User: The target is a thioredoxin family protein from Streptomyces, and the binder is a nanobody. How does the starting design sit on it?

Target sequence: MPEMITVTDADFEKVLRQDGSGKPVLVYFWADWAGPCQHFTPIVKEIAEARHDIVVAGAHADDNPKAVEQFGVRGIPTVLLFEGGQRVGGLNGAVPKKEIERLLPQQ

Starting nanobody: QLQLVESGGGLVQAGGSMRLSCAASGFAPITAMGWHRQAPGKQRELVAKIGGGKIYYDDSVKGRFTISRDNTKNTVYLQMNSLKVEDTAVYYCAAATEDPYQVNFYWGQGTQVTVSS

Co-folded model of the target and the binder:
Amino acid sequence: MPEMITVTDADFEKVLRQDGSGKPVLVYFWADWAGPCQHFTPIVKEIAEARHDIVVAGAHADDNPKAVEQFGVRGIPTVLLFEGGQRVGGLNGAVPKKEIERLLPQQ
Amino acid sequence: QLQLVESGGGLVQAGGSMRLSCAASGFAPITAMGWHRQAPGKQRELVAKIGGGKIYYDDSVKGRFTISRDNTKNTVYLQMNSLKVEDTAVYYCAAATEDPYQVNFYWGQGTQVTVSS
Repeated sequence: MPEMITVTDADFEKVLRQDGSGKPVLVYFWADWAGPCQHFTPIVKEIAEARHDIVVAGAHADDNPKAVEQFGVRGIPTVLLFEGGQRVGGLNGAVPKKEIERLLPQQ
Repeated sequence: QLQLVESGGGLVQAGGSMRLSCAASGFAPITAMGWHRQAPGKQRELVAKIGGGKIYYDDSVKGRFTISRDNTKNTVYLQMNSLKVEDTAVYYCAAATEDPYQVNFYWGQGTQVTVSS
């Protein structure tokens, strides 16, 4: 069953590579202490459950300080889309589900 | 914008104590403040955080470090006791502000803490 996986700085690059499978990776930066994430996390989980053609990875901001700095994450929630280990898109803030779906590759 | 100014770093002998301070200036509702550190050749790590009625400490500092916050001054403190050489690092103040759509992160420039044996 497709679910949002967990990523930390220790395995961030491994998750982005996806062992060469070619699947895009949507990384969701969040924290349990962030109010806007309370409403946004269920939306990201719905996408993870519906989209078997992508990997959805949850990155808690406190467990990913290197990724936060490296990719210029200035707030949460933030979603970044990676293809072949390269950032190709992203959205800041608790945006509607449709905006995330527009970011993703069409099925 | 929110500006963070750290103070209190310096040189201390192992077993000693040091108190770091970080004052936030600007007009933004701060939901959390905390401290990170980066030792030479290592990744930045969360040391302590206070916000939402909760306090977090990294296991390596529990019982030795105490975080506290003065909400009326938007100032966070880190009391560091029983310091060890491995606590040597640049310590960064961090703060988060919240609006209905996101939480925004802010960082200080860092203050050096050096623990000598």

Advisor: All the structures and binding effects described here are computed, not measured. Numbering runs sequentially along each chain, without an antibody scheme.

The binder's CDR3 supplies most of the interface. Its Y101, V103 and F105 form backbone-to-backbone hydrogen bonds with target A94, I76 and R74, respectively. V103 also rests against target W33 and A34, and F105 against target A61, R74, G75 and I76. Binder E98 meets target P36, and binder Q102 meets target G93. In CDR2, K49 lies against target W33 and forms a salt bridge with target D62, while framework Q43 touches target K66.

Each variant is built on the incumbent, the best design so far, and its replacements carry forward only if it takes that place.

User: What happens with Q to H at position 102 and F to Y at position 105?

Advisor: The pair is predicted to weaken binding. In the incumbent, these CDR3 residues touch target G93 and the patch around target G75, but the variant cannot be placed reliably. Tyrosine's added hydroxyl may be awkward in a largely nonpolar site, though either replacement could be responsible.

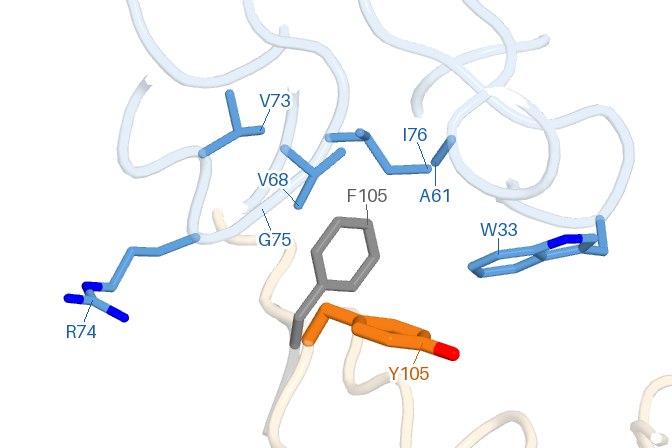
F to Y at position 105, overlaid on the earlier pose, with the old side chain gray, the new one orange and target residues including A61, R74 and I76 blue. These views use one predicted model apiece and draw its polar contacts as dashes; a bond that most other predictions lack is treated as absent in the text.

User: And N to D at position 104 with F to L at position 105?

Advisor: That gives a large predicted loss. Binder N104 only grazes target R74 and G75, whereas F105 is well seated, and the variant's binding geometry is uncertain. Leucine gives up the broad aromatic face and aspartate adds a charge, but their effects cannot be separated here.

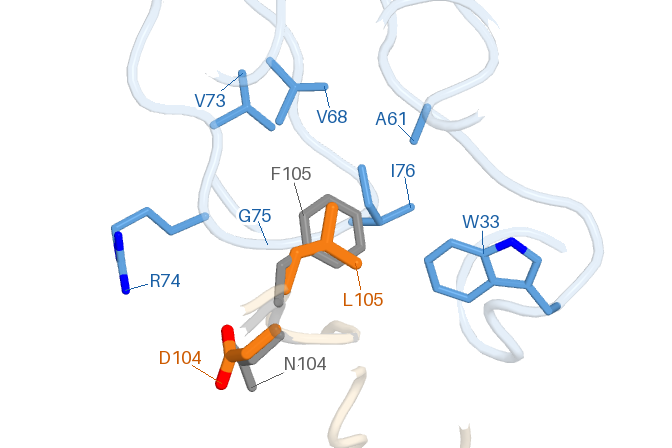
F to L at position 105 and N to D at position 104, with target A61, R74, G75 and I76.

User: What about A to I at position 32 and Y to F at position 101?

Advisor: Together they are predicted to strengthen binding, and this variant becomes the incumbent. In CDR1, A32 has no lasting contact, while the longer isoleucine reaches target W33. In CDR3, F101 keeps the backbone bond to target A94 and now lies along target N92, G93, A94 and V95. Both plausibly improve nonpolar packing, so neither gets sole credit.

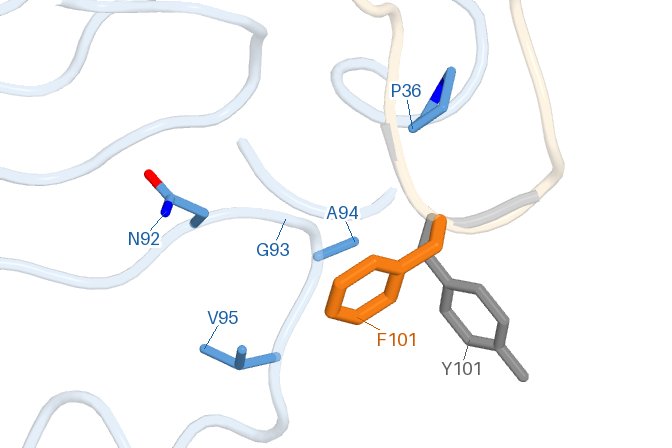
Y to F at position 101, with target P36 and N92 through V95.

User: How does Q to L at position 102 fare?

Advisor: It is expected to hurt. In the incumbent, Q102 touches target G93 and hydrogen-bonds to its backbone. Leucine contacts target G75, I76 and G93, and binder V103 picks up target P36, but the hydrogen bond goes. Extra packing apparently fails to repay the loss of that polar interaction.

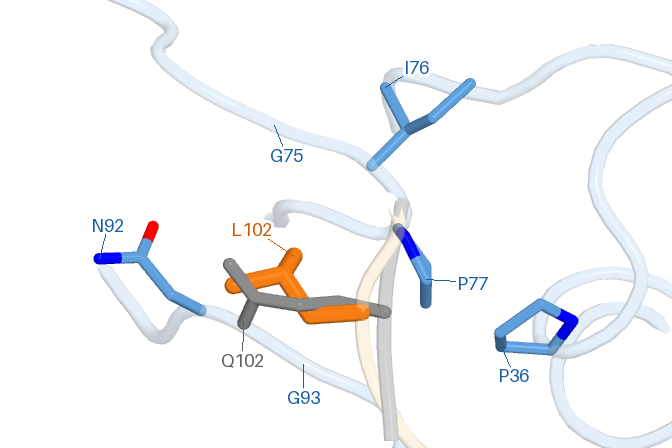
Q to L at position 102, with target G75, I76 and G93.

User: What does V to Y at position 103 do?

Advisor: It is predicted to weaken binding greatly. Valine fits against target W33 and A34 while its backbone pairs with target I76. With tyrosine, no dependable arrangement emerges. The likely reason is that the ring is too big for a site where the backbones approach so closely.

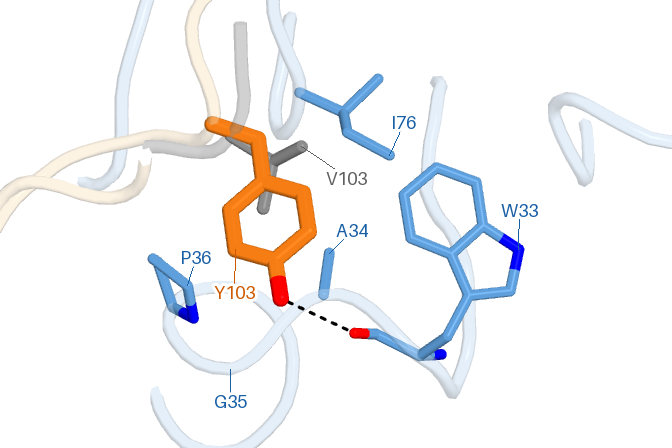
V to Y at position 103, with target W33, A34 and I76.

User: And T to I at position 31?

Advisor: This is a predicted gain, and it carries forward. Threonine at this CDR1 position makes no consistent contact, whereas isoleucine joins binder I32 against target W33. Exchanging a hydroxyl for more hydrocarbon probably gives the tryptophan ring a better partner.

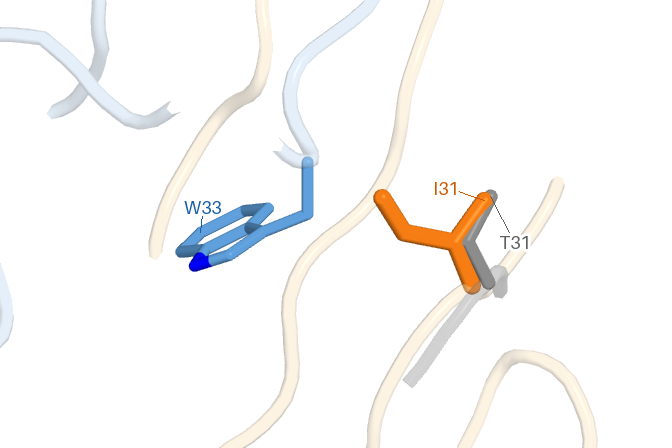
T to I at position 31, with target W33.

User: What follows from N to L at position 104?

Advisor: It is expected to help, so L104 joins the incumbent. Both side chains merely brush target R74 and G75, and the contacts do not explain the difference. Leucine may favor the extended backbone shape its neighbors use for hydrogen bonding, but that is an inference.

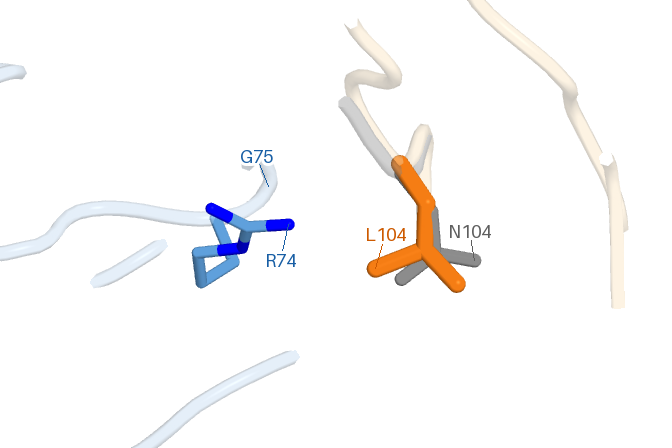
N to L at position 104, with target R74 and G75.

User: How about E to L at position 98 with D to S at position 99?

Advisor: The result is a predicted loss. Leucine preserves this CDR3 segment's contact with target P36 but cannot make glutamate's hydrogen bond to the backbone of target G35. Position 99 skims P36 either way. Binder F101 also loses packing against target N92, G93 and A94, although binder Q102 gains target G93 and binder F105 gains target V68. The loop seems to shift, and either replacement may contribute.

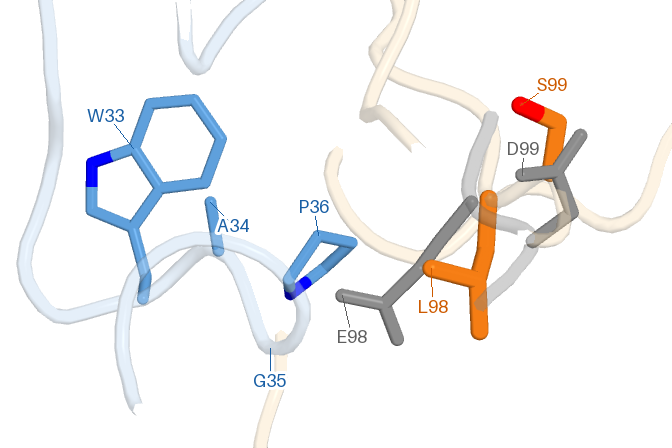
E to L at position 98 and D to S at position 99, with target W33 through P36.

User: What about F to I at position 101 and F to S at position 105?

Advisor: They are expected to hurt badly. The incumbent's rings cover target N92 through V95 and R74 through I76, respectively, and the variant has no trustworthy placement. Removing both probably strips away much of the packing, though the share of each is unknown.

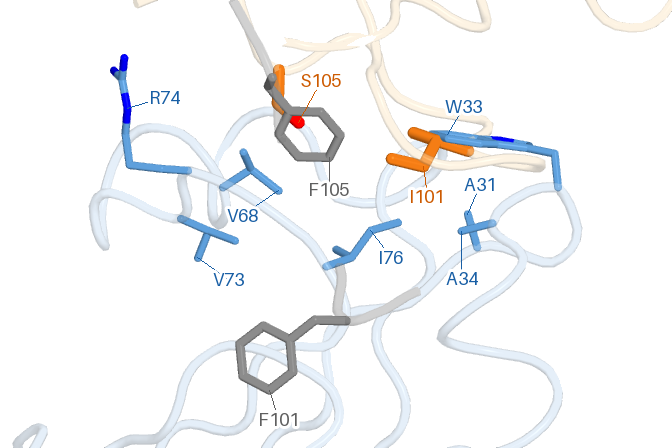
F to S at position 105 and F to I at position 101, overlaid on the earlier pose, with target W33, V68, R74 and I76.

User: And F to D at position 105 alone?

Advisor: A large predicted loss follows. Phenylalanine lies against target R74, G75 and I76, while the aspartate variant's contacts cannot be assigned with confidence. The nearby arginine might seem to invite an acid, but this patch appears to need broad nonpolar coverage, and a carboxylate is costly to remove from water.

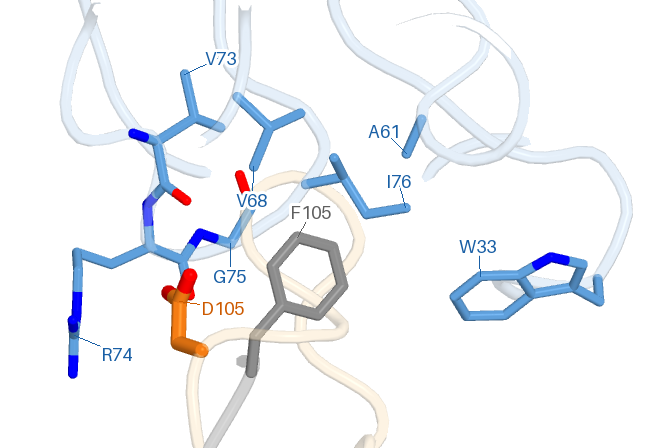
F to D at position 105, overlaid on the earlier pose, with target R74, G75 and I76.

User: What comes of I to R at position 31 with L to F at position 104?

Advisor: Binding is predicted to weaken sharply. Arginine trades isoleucine's packing on target W33 for a hydrogen bond to that residue's backbone. Position 104 remains at the fringe of target R74 and G75. Binder Q102 gains contact with target G93, while binder F101 loses target N92. Reduced nonpolar cover on W33 is a plausible cause, but the pair does not isolate it.

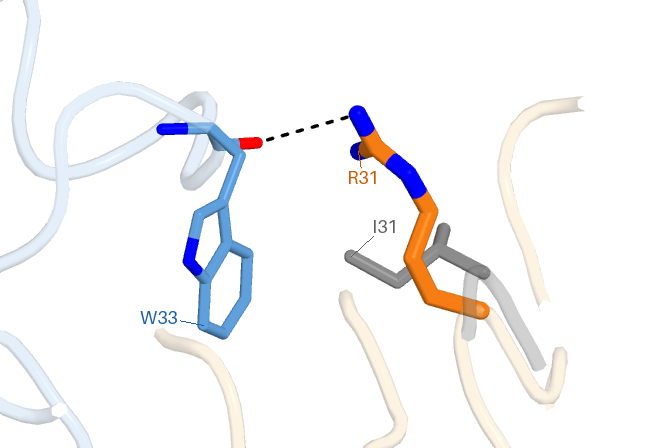
I to R at position 31, with target W33.

User: How does E to D at position 98 compare?

Advisor: It comes out as a predicted loss. Aspartate keeps the charge but is a carbon shorter, and it holds neither the bond to target G35 nor the contact with target P36. Binder V103 loses packing on target W33 and I76. New contacts, from binder A96 to target W33 and from binder Q102 to target G75, including a hydrogen bond, do not compensate. Reach seems to matter here.

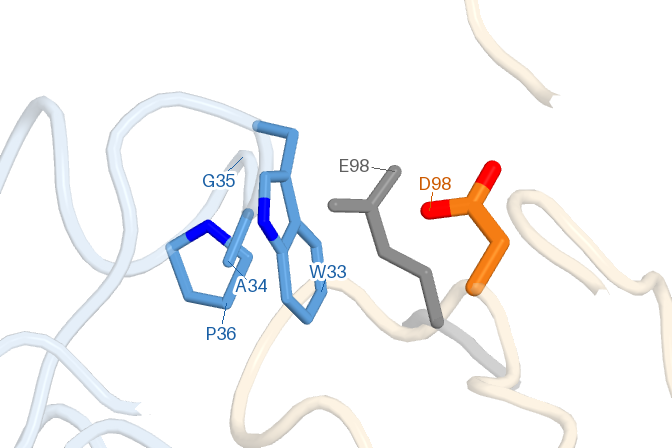
E to D at position 98, with target G35 and P36.

User: And E to F at position 98?

Advisor: This replacement is expected to hurt severely. The ring cannot reproduce glutamate's bond to target G35 and finds no stable contact of its own. Binder V103 again loses packing on target W33 and I76, while binder A96 gains W33 and binder Q102 gains target G93. Alongside the leucine and aspartate variants, this suggests the position needs both length and a polar tip.

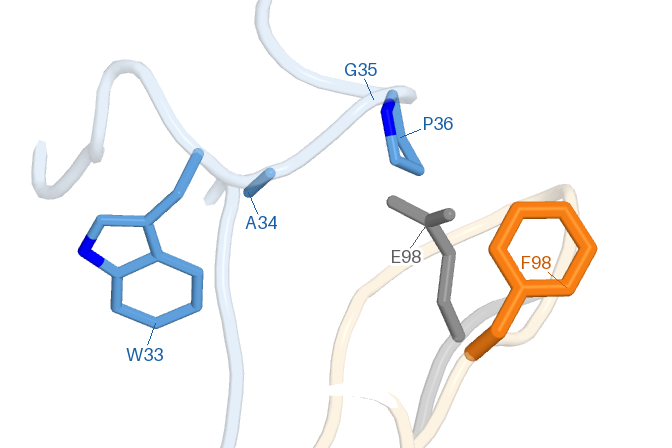
E to F at position 98, with target W33 through P36.

User: What does F to M at position 105 give?

Advisor: It gives a large predicted loss. Methionine retains the backbone bond to target R74 and touches target W33, R74 and I76, but no longer G75. Binder I31 also comes off W33, and binder V103 loses packing on I76. A flexible hydrophobic chain apparently cannot support the surrounding interface as the flat ring does.

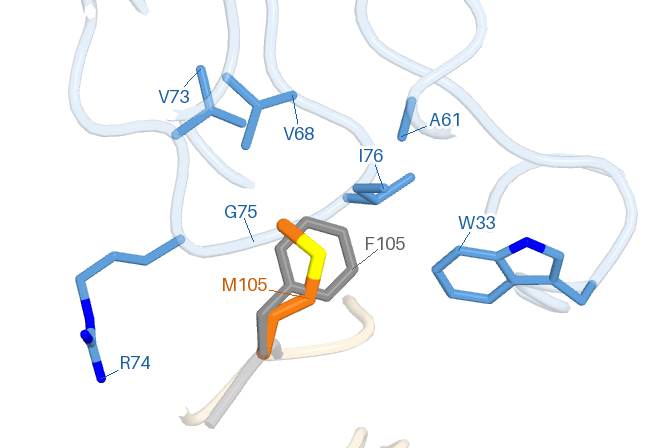
F to M at position 105, with target W33, R74, G75 and I76.

User: What about F to P at position 101?

Advisor: Proline is predicted to weaken binding. The backbone bond to target A94 survives, but the packing along target N92 through V95 disappears. Binder E98 lets go of target G35 and P36, and binder V103 of target W33, although binder A96 gains W33 and binder F105 gains target V68. Both the missing aromatic ring and proline's constrained backbone may contribute.

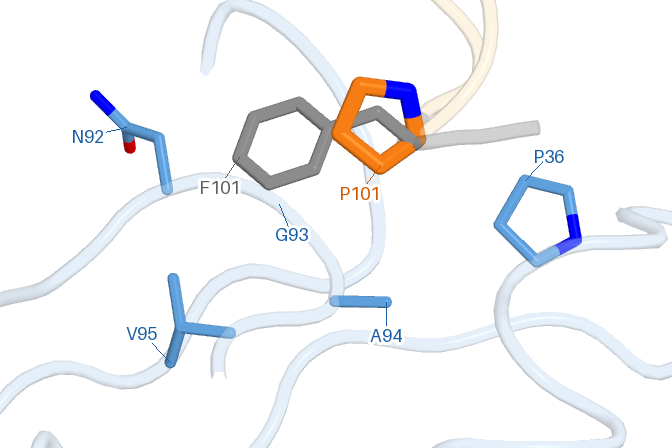
F to P at position 101, with target P36 and N92 through V95.

User: And L to D at position 104?

Advisor: That is expected to hurt. Either residue makes only glancing contact with target R74 and G75, so the contacts offer no explanation, and no salt bridge appears. Aspartate, like asparagine, may suit the extended backbone less well than leucine.

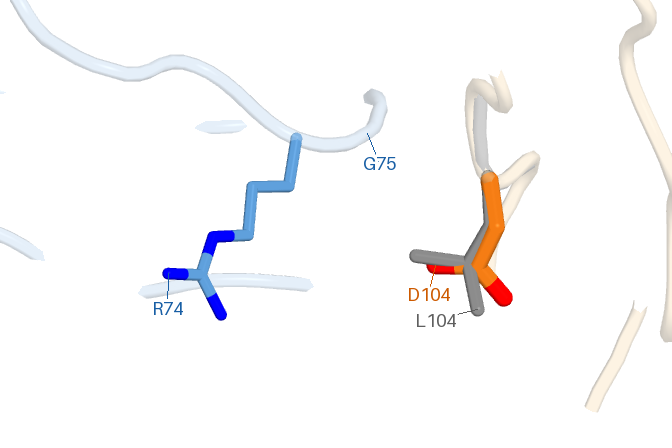
L to D at position 104, with target R74 and G75.

User: How does I to F at position 31 do?

Advisor: It brings a predicted loss. Both residues rest against target W33, so the contact alone does not distinguish them. Compact, branched isoleucine may simply fit better than a wide ring.

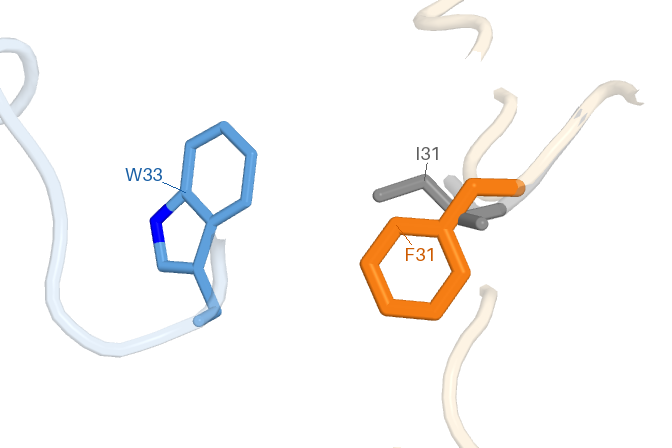
I to F at position 31, with target W33.

User: Which design ranks best overall, and what does this target want from a binder?

Advisor: The best design combines T to I at position 31, A to I at position 32, Y to F at position 101 and N to L at position 104. It shows a large predicted gain over the start, and its interface is modelled with confidence.

Final nanobody: QLQLVESGGGLVQAGGSMRLSCAASGFAPIIIMGWHRQAPGKQRELVAKIGGGKIYYDDSVKGRFTISRDNTKNTVYLQMNSLKVEDTAVYYCAAATEDPFQVLFYWGQGTQVTVSS

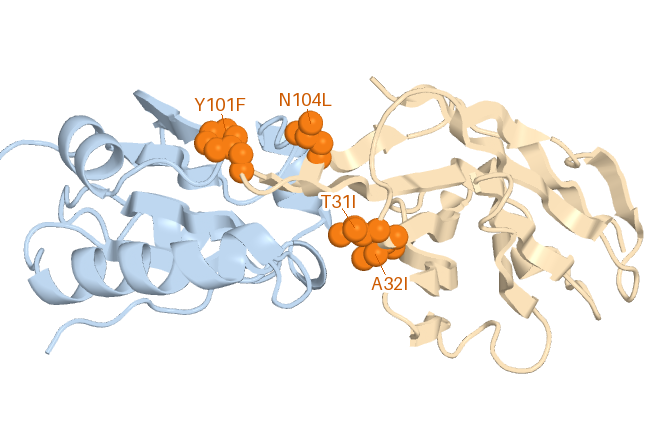
The whole final complex, with the target pale blue, the binder pale orange and the side chains that differ from the start as orange spheres.

The predictions favor a CDR3 whose positions 101, 103 and 105 pair with the backbone of target A94, I76 and R74. They favor phenylalanine at 101 along target N92 through V95, a small valine at 103, and phenylalanine at 105 against target R74 through I76. Binder position 98 does best with glutamate, which reaches the backbone of target G35, and 104 with leucine, despite little contact. In CDR1, isoleucines at 31 and 32 cover target W33. The contacts of binder K49 with target D62 and binder Q43 with target K66 persist, though no variant tests them.

The predictions argue against a bulky ring at binder positions 31, 98 or 103, proline at 101, leucine in place of glutamine at 102, and aspartate at 98 or 104. Every variant that gives up F105 is a predicted loss. Added hydrophobicity is expected to help where the shape fits and the existing hydrogen bonds survive.